Q: The target is a UEV domain-containing protein from Didymodactylos carnosus.

Target sequence: MAKQSQNEIDTMITKVKPKNRDLIRRDIMQALQRPASNLLLKINPYYFNDGSFKDLLCLAGTVAVNYKGNRYNIPIEIWLTDDHPNNPPMCYVKPTPDMYIAASANVESDGHIVIPYLKSWRHPSSDLANLIAQMSDVFGIQPPVYSNPSGANVARTPYPTQGRHI

Starting minibinder: MLAYLRYENGRRYRARLEERDGKLIARIDFPSGRRAIRILHKGDEPNLYETSRDNVKVWIEPA

Predicted complex (target, then binder):
Amino acid sequence: MAKQSQNEIDTMITKVKPKNRDLIRRDIMQALQRPASNLLLKINPYYFNDGSFKDLLCLAGTVAVNYKGNRYNIPIEIWLTDDHPNNPPMCYVKPTPDMYIAASANVESDGHIVIPYLKSWRHPSSDLANLIAQMSDVFGIQPPVYSNPSGANVARTPYPTQGRHI
Amino acid sequence: MLAYLRYENGRRYRARLEERDGKLIARIDFPSGRRAIRILHKGDEPNLYETSRDNVKVWIEPA
């Protein structure tokens, strides 16, 4: 359940000072309004490939996926660059302790999401709401995680279990 | 093997190193909790390596 007010979101955007404030605000708001996902905006440090880091806006939570007739909530993070939406966001699957990454052409072994929509990202045709829809479609065909729940006290996990009934 | 990878900007991050098939694999733990995997090939100096995808220089330092 999203509990962020517009004022909280605007405060975070103002604090980070991204280059394209009006565009990024609209993109974030459209993404947060999607009924099938449960994302919240955060500010956290992002560590770049060159060893540097910067506080970035991040959408964190879950994306809903239908896999073989069952609904699953896949934990993800979507990190927005300073020049968003001109660059693709950096996206990760964030497994909980009972989940494991199922590496594939669409997700690397460390959780980095590399689906075609991100590889061909191009403003203005690409946006966060469509990215989330693409994640749902792609991961509905081949989920990016599997669970290995512990025995007695595990509630029925929404994530597919590799090497079991999926 | 536990080590640190020092980047050119002077920052360093903890990593676990593993040699496989003639390649050095680094599993990096960033302070935010995000983890990353890098494949390293040896550079022209002692302890200098470069990442395979984008040729970023890292120096391996003992833990």

A: All structures and binding changes here are computed predictions, not measurements.

Q: The first step swaps binder Arg38 to Lys in strand 4, where the arginine hydrogen-bonds to target Asn49. What does that do to affinity?

A: It raises predicted affinity. Lys38 keeps that bond, and binder Asn9 gains one to the backbone of target Gly51. The shorter, still positive side chain may let the binder settle better. This variant becomes the parent sequence, the best so far, on which further swaps build.

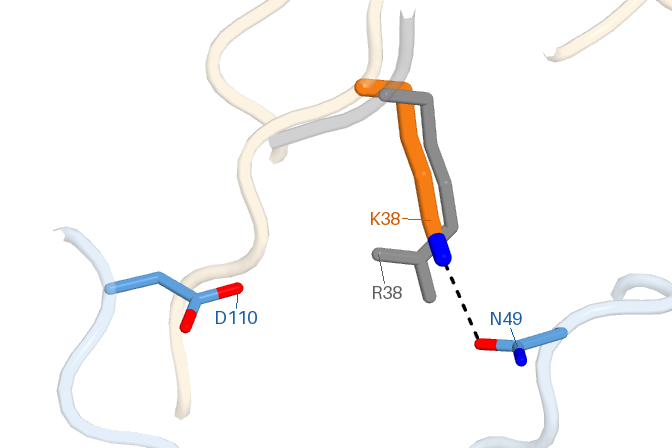
Arg38 to Lys, with the old side chain gray, the new one orange, and target Asn49 and Asp110 blue. These views use one predicted model apiece and draw its polar contacts as dashes; the text goes by what most predictions agree on, which may be fewer bonds.

Q: Next come Pro31 to Ile, Ala36 to Lys and Val56 to Gln. The loop proline rests on target Tyr47, the strand 4 alanine grazes Asp110, and the strand 6 valine grazes Asn49 and Asp50. Is affinity enhanced?

A: No, predicted affinity is greatly diminished, and no reliable binding arrangement emerges. Losing proline's rigidity could unsettle the loop, but the three effects cannot be separated.

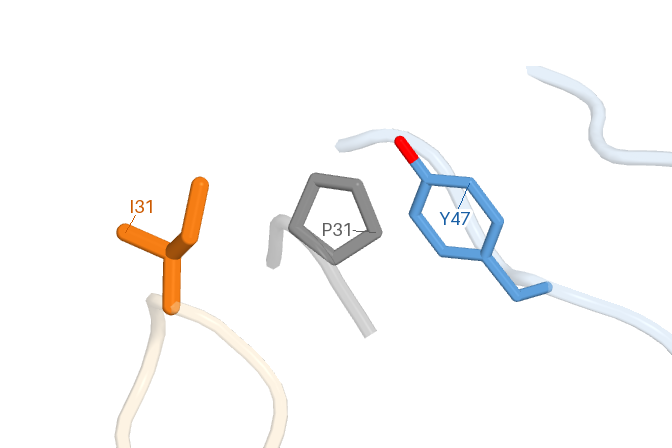
Pro31 to Ile near target Tyr47, overlaid on the parent's pose.

Q: Binder Asn9, in a loop, bonds to target Gly51; Phe30, in strand 3, lies against target Tyr47; Arg35, in strand 4, brushes target Asp110. Would combining Asn9 to Asp, Phe30 to Val and Arg35 to Leu outcompete the parent sequence?

A: No, it is predicted to lose badly, and its placement is uncertain. Lost aromatic packing or a negative charge near target Asp50 might contribute, though neither is tested alone.

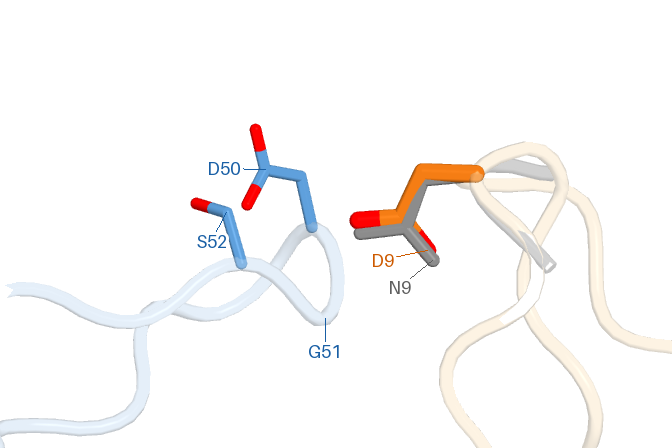
Asn9 to Asp on the parent's pose, beside target Asp50, Gly51 and Ser52.

Q: Binder Tyr7, in strand 1, lies against target Asp50 and Gly51. How does Tyr7 to Phe compare with the parent sequence?

A: It falls short in predicted affinity. The ring keeps both contacts, but binder Ile37 loses its backbone hydrogen bond to target Asp110. Tyrosine's hydroxyl may suit these polar surroundings better, and Tyr7 stays.

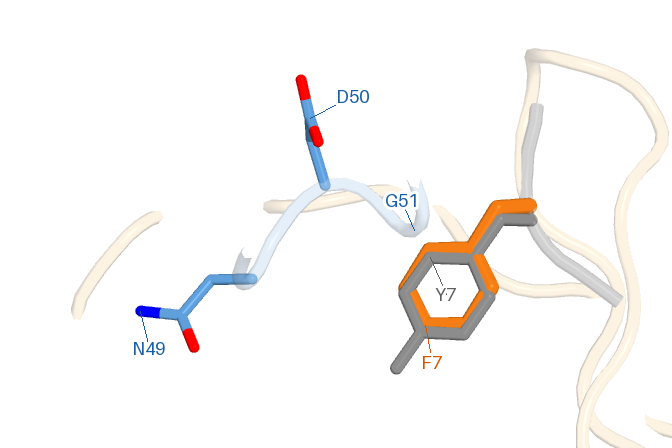
Tyr7 to Phe beside target Asn49, Asp50 and Gly51.

Q: Is Arg35 to Thr, at the strand 4 position that brushes target Asp110, an improvement or a regression?

A: An improvement in predicted binding, and it joins the parent sequence. Thr35 also only brushes Asp110, so contacts don't explain the gain. Threonine's branched side chain favors strands and may steady this one.

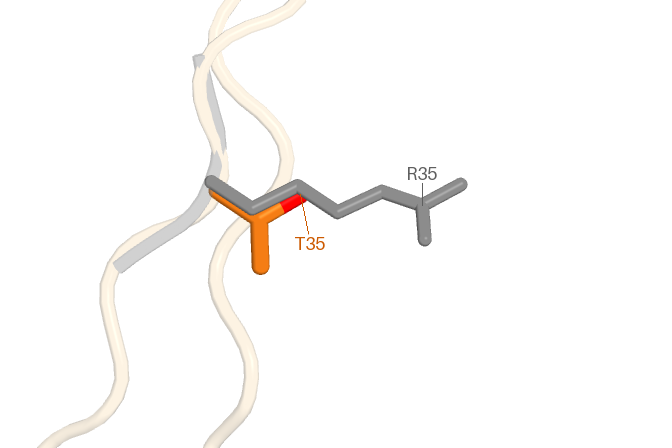
Arg35 to Thr, with no target residue near enough to be drawn.

Q: The next step combines Leu2 to Glu in strand 1, Arg11 to Gln in strand 2 and Thr51 to Ile in strand 5. Only Arg11 has a steady partner, target Phe53. What happens to affinity?

A: It is predicted to rise, and all three swaps carry forward. Gln11 still meets Phe53, while Glu2 and Ile51 make no lasting target contact. Binder Asp54 and Val56 now nestle against target Asn49 and Asp50, respectively. That closer fit may help, but no single swap can take the credit.

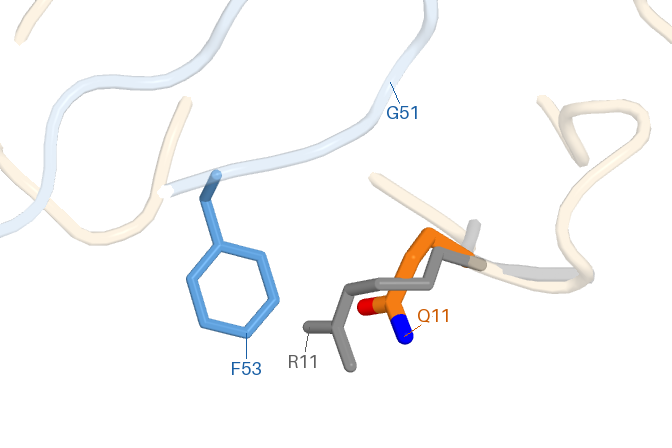
Arg11 to Gln beside target Gly51 and Phe53.

Q: In this new parent sequence, binder Tyr7 still rests on target Asp50 and Gly51. Does Tyr7 to Phe enhance affinity here?

A: No, modelled affinity is again diminished. Phe7 keeps both contacts, and this time the Ile37 bond survives. That points toward the hydroxyl itself mattering, although no specific hydrogen bond to the target accounts for it.

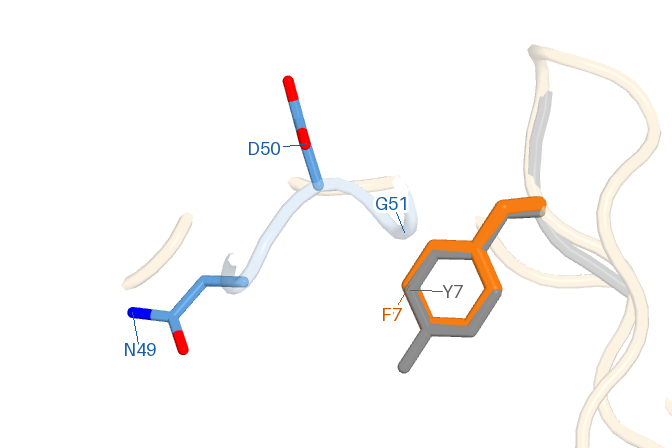
Tyr7 to Phe in the updated binder, near target Asn49, Asp50 and Gly51.

Q: Binder Ser32, in a loop, sits against target Tyr47. Would Ser32 to Gly outcompete the parent sequence?

A: No, it is expected to lose by a wide margin. Gly32 gives up Tyr47 and only skims target Lys94. Removing the side chain probably costs packing and loosens the loop.

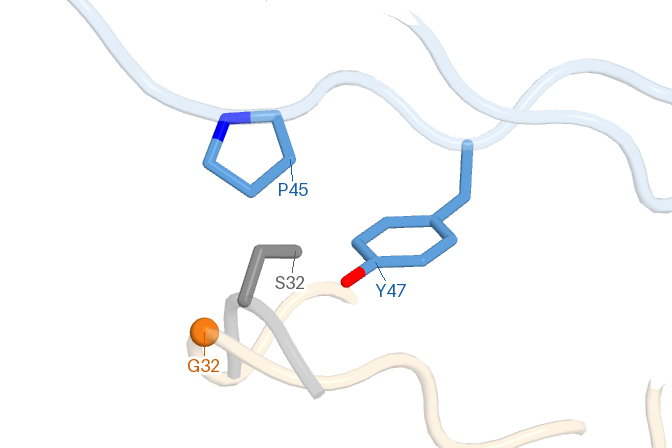
Ser32 to Gly near target Pro45 and Tyr47.

Q: How does Ala36 to Val compare, given that this strand 4 alanine only grazes target Asp110?

A: Its predicted affinity falls far short. Val36 still grazes Asp110, but the binder shifts and loses the Ile37 backbone bond to that residue. There may be little room for more than a methyl group.

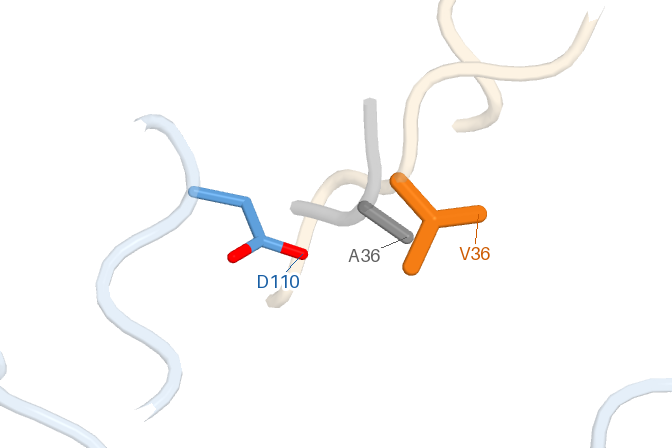
Ala36 to Val beside target Asp110.

Q: Binder Tyr13, in strand 2, presses on target Tyr47 and Gly51 and hydrogen-bonds to the Gly51 backbone. Is Tyr13 to Arg an improvement or a regression?

A: A large predicted regression, with no dependable placement on the target. Flexible, charged arginine probably cannot replace a ring that both packs and positions a hydrogen-bonding group.

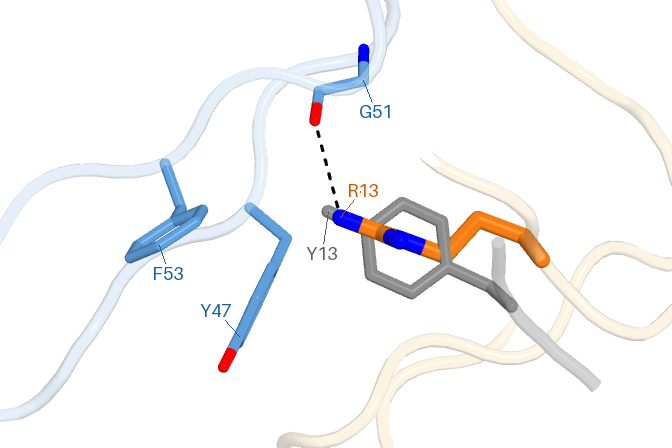
Tyr13 to Arg with target Tyr47, Gly51 and Phe53.

Q: Binder Thr35, in strand 4, hardly reaches target Asp110. What does Thr35 to His do to affinity?

A: It sharply lowers computed affinity. His35 makes a backbone hydrogen bond to target Asn49, but the binder moves and Lys38 loses its own bond there. The new bond seems to come at the price of a poorer overall fit.

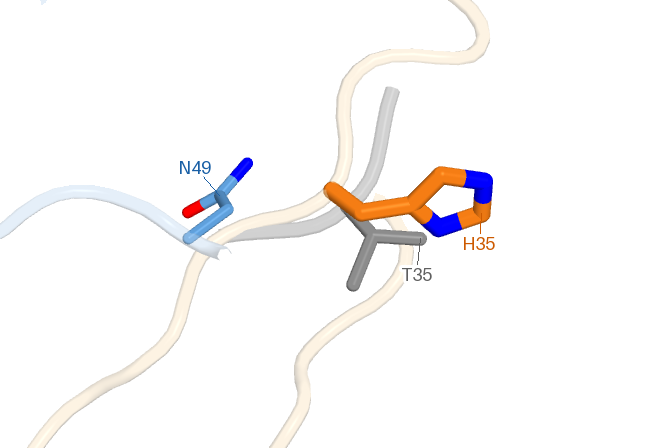
Thr35 to His near target Asn49, with the old binder overlaid on the new pose.

Q: Binder Ile37, also in strand 4, contacts target Ser109 and Asp110, bonding to the latter through its backbone. Does Ile37 to Trp enhance affinity?

A: No, predicted affinity drops steeply. Trp37 meets target Asp110, Pro158 and Tyr159 as the binder shifts, leaving Ser109 and the backbone bond behind. The ring is probably too bulky for the original site.

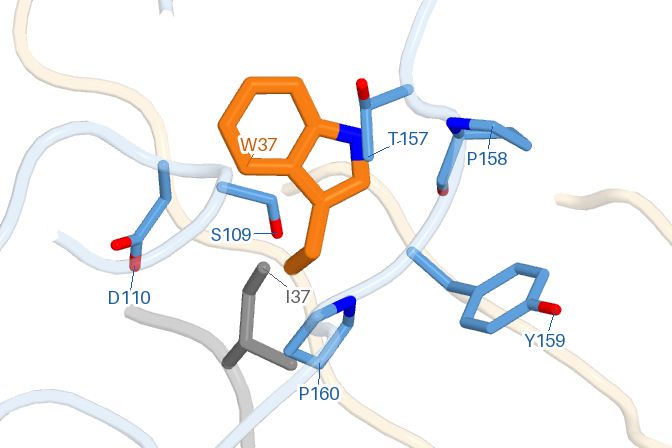
Ile37 to Trp among target Ser109, Asp110, Pro158 and Tyr159.

Q: Binder Gln11, in strand 2, leans on target Phe53. Would Gln11 to Phe outcompete the parent sequence?

A: No, it is predicted to lose heavily, with no convincing bound arrangement. Pairing aromatic rings sounds attractive, but arginine and glutamine both hold this contact, suggesting a need for a flexible, polar side chain.

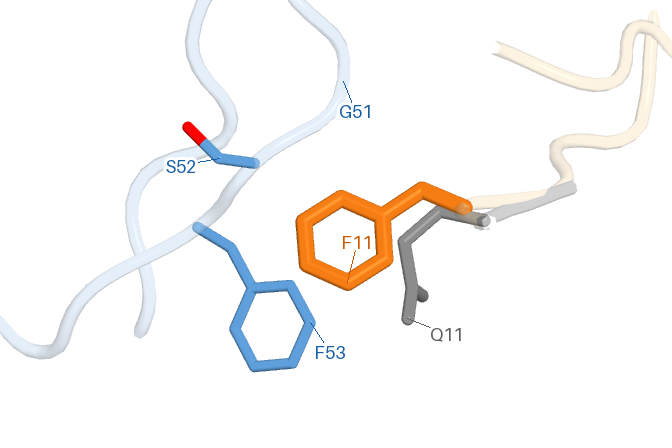
Gln11 to Phe on the parent's pose, near target Gly51, Ser52 and Phe53.

Q: How does Tyr7 to Ser compare, replacing the strand 1 ring that covers target Asp50 and Gly51?

A: It falls far short in modelled binding and cannot be placed reliably. Serine offers a hydroxyl without the ring and phenylalanine a ring without the hydroxyl, so this position appears to need both.

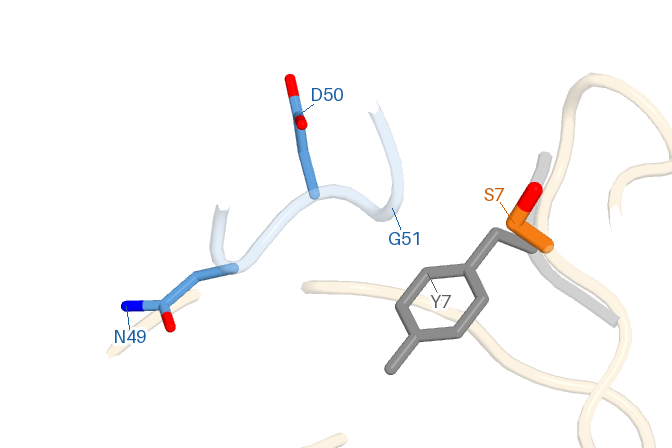
Tyr7 to Ser on the parent's pose, near target Asn49, Asp50 and Gly51.

Q: Another step joins Tyr4 to Leu and Tyr7 to Phe in strand 1 with Ile51 to Phe in strand 5. Only Tyr7 steadily touches the target, at Asp50 and Gly51. Improvement or regression?

A: A large regression in predicted binding. Phe7 keeps its contacts, Leu4 has no steady ones, and Phe51 skims target Asn49. Binder Lys38 loses its bond to Asn49, and Asp54 its packing there. Tyr7 to Phe hurts less alone, so the other swaps probably add harm.

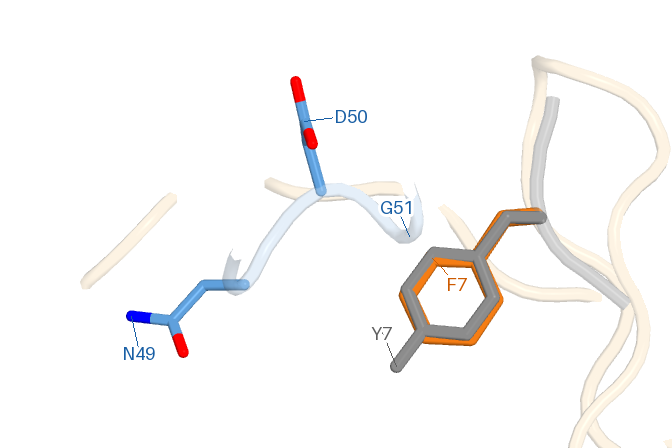
Tyr7 to Phe within the triple swap, beside target Asn49, Asp50 and Gly51.

Q: Binder Gly33, in strand 4, lightly touches target Lys94. What does Gly33 to Ala do to affinity?

A: It greatly lowers predicted affinity. Ala33 gains a backbone hydrogen bond to Lys94, but binder Gln11 leaves target Phe53 and Lys38 loses its bond to target Asn49. Glycine may permit a backbone shape that those contacts depend on.

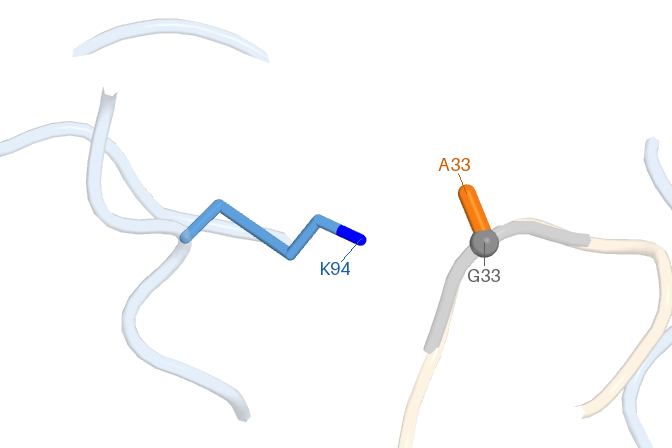
Gly33 to Ala beside target Lys94.

Q: Does Ala36 to Arg, at the strand 4 position grazing target Asp110, enhance affinity?

A: No, computed affinity is much diminished. Arg36 hydrogen-bonds to target Tyr46, Asn49 and the Tyr47 backbone, yet the binder is displaced. As with valine, extra bulk probably spoils the fit.

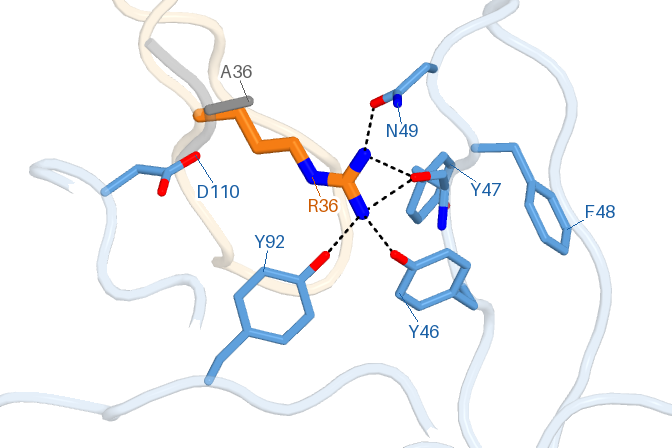
Ala36 to Arg among target Tyr46, Tyr47, Asn49 and Asp110.

Q: Which design is best overall?

A: The one carrying Leu2 to Glu, Arg11 to Gln, Arg35 to Thr, Arg38 to Lys and Thr51 to Ile. It is predicted to bind far better than the start, with a confidently modelled interface.

Final sequence: MEAYLRYENGQRYRARLEERDGKLIARIDFPSGRTAIKILHKGDEPNLYEISRDNVKVWIEPA

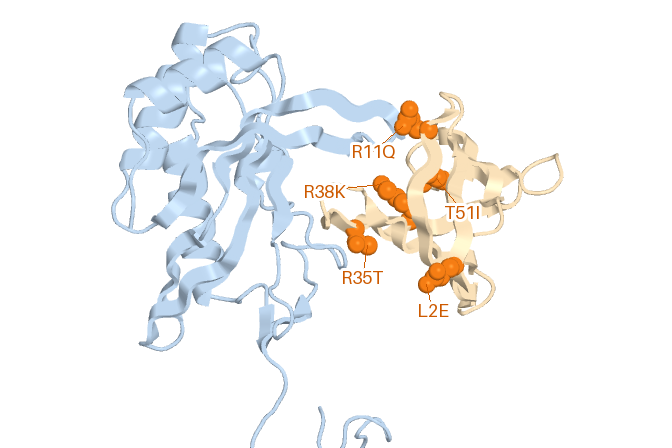
The final complex, with the target pale blue, the binder pale orange and the changed side chains as orange spheres.

Q: What does this target want from a binder?

A: The predictions favor close coverage of the target from Tyr46 to Phe53. Binder Tyr13, Phe30, Pro31 and Ser32 gather around target Tyr47, while Arg34, never varied, bonds to its backbone and lies against target Tyr46 and Tyr92. Over the target's turn from Asn49 to Gly51, they favor tyrosines at binder positions 7 and 13, hydrogen bonds from Asn9, Lys38 and Asp54, and packing from Val56. Target Phe53 appears to suit a flexible, polar partner such as Gln11.

In binder strand 4, they favor compact residues: glycine at 33, threonine at 35, alanine at 36 and isoleucine at 37, whose backbone bonds to target Asp110. They argue against enlarging these, replacing either interface tyrosine, removing the Ser32 side chain or putting phenylalanine at 11. New hydrogen bonds bring no predicted benefit here when the existing fit is disturbed.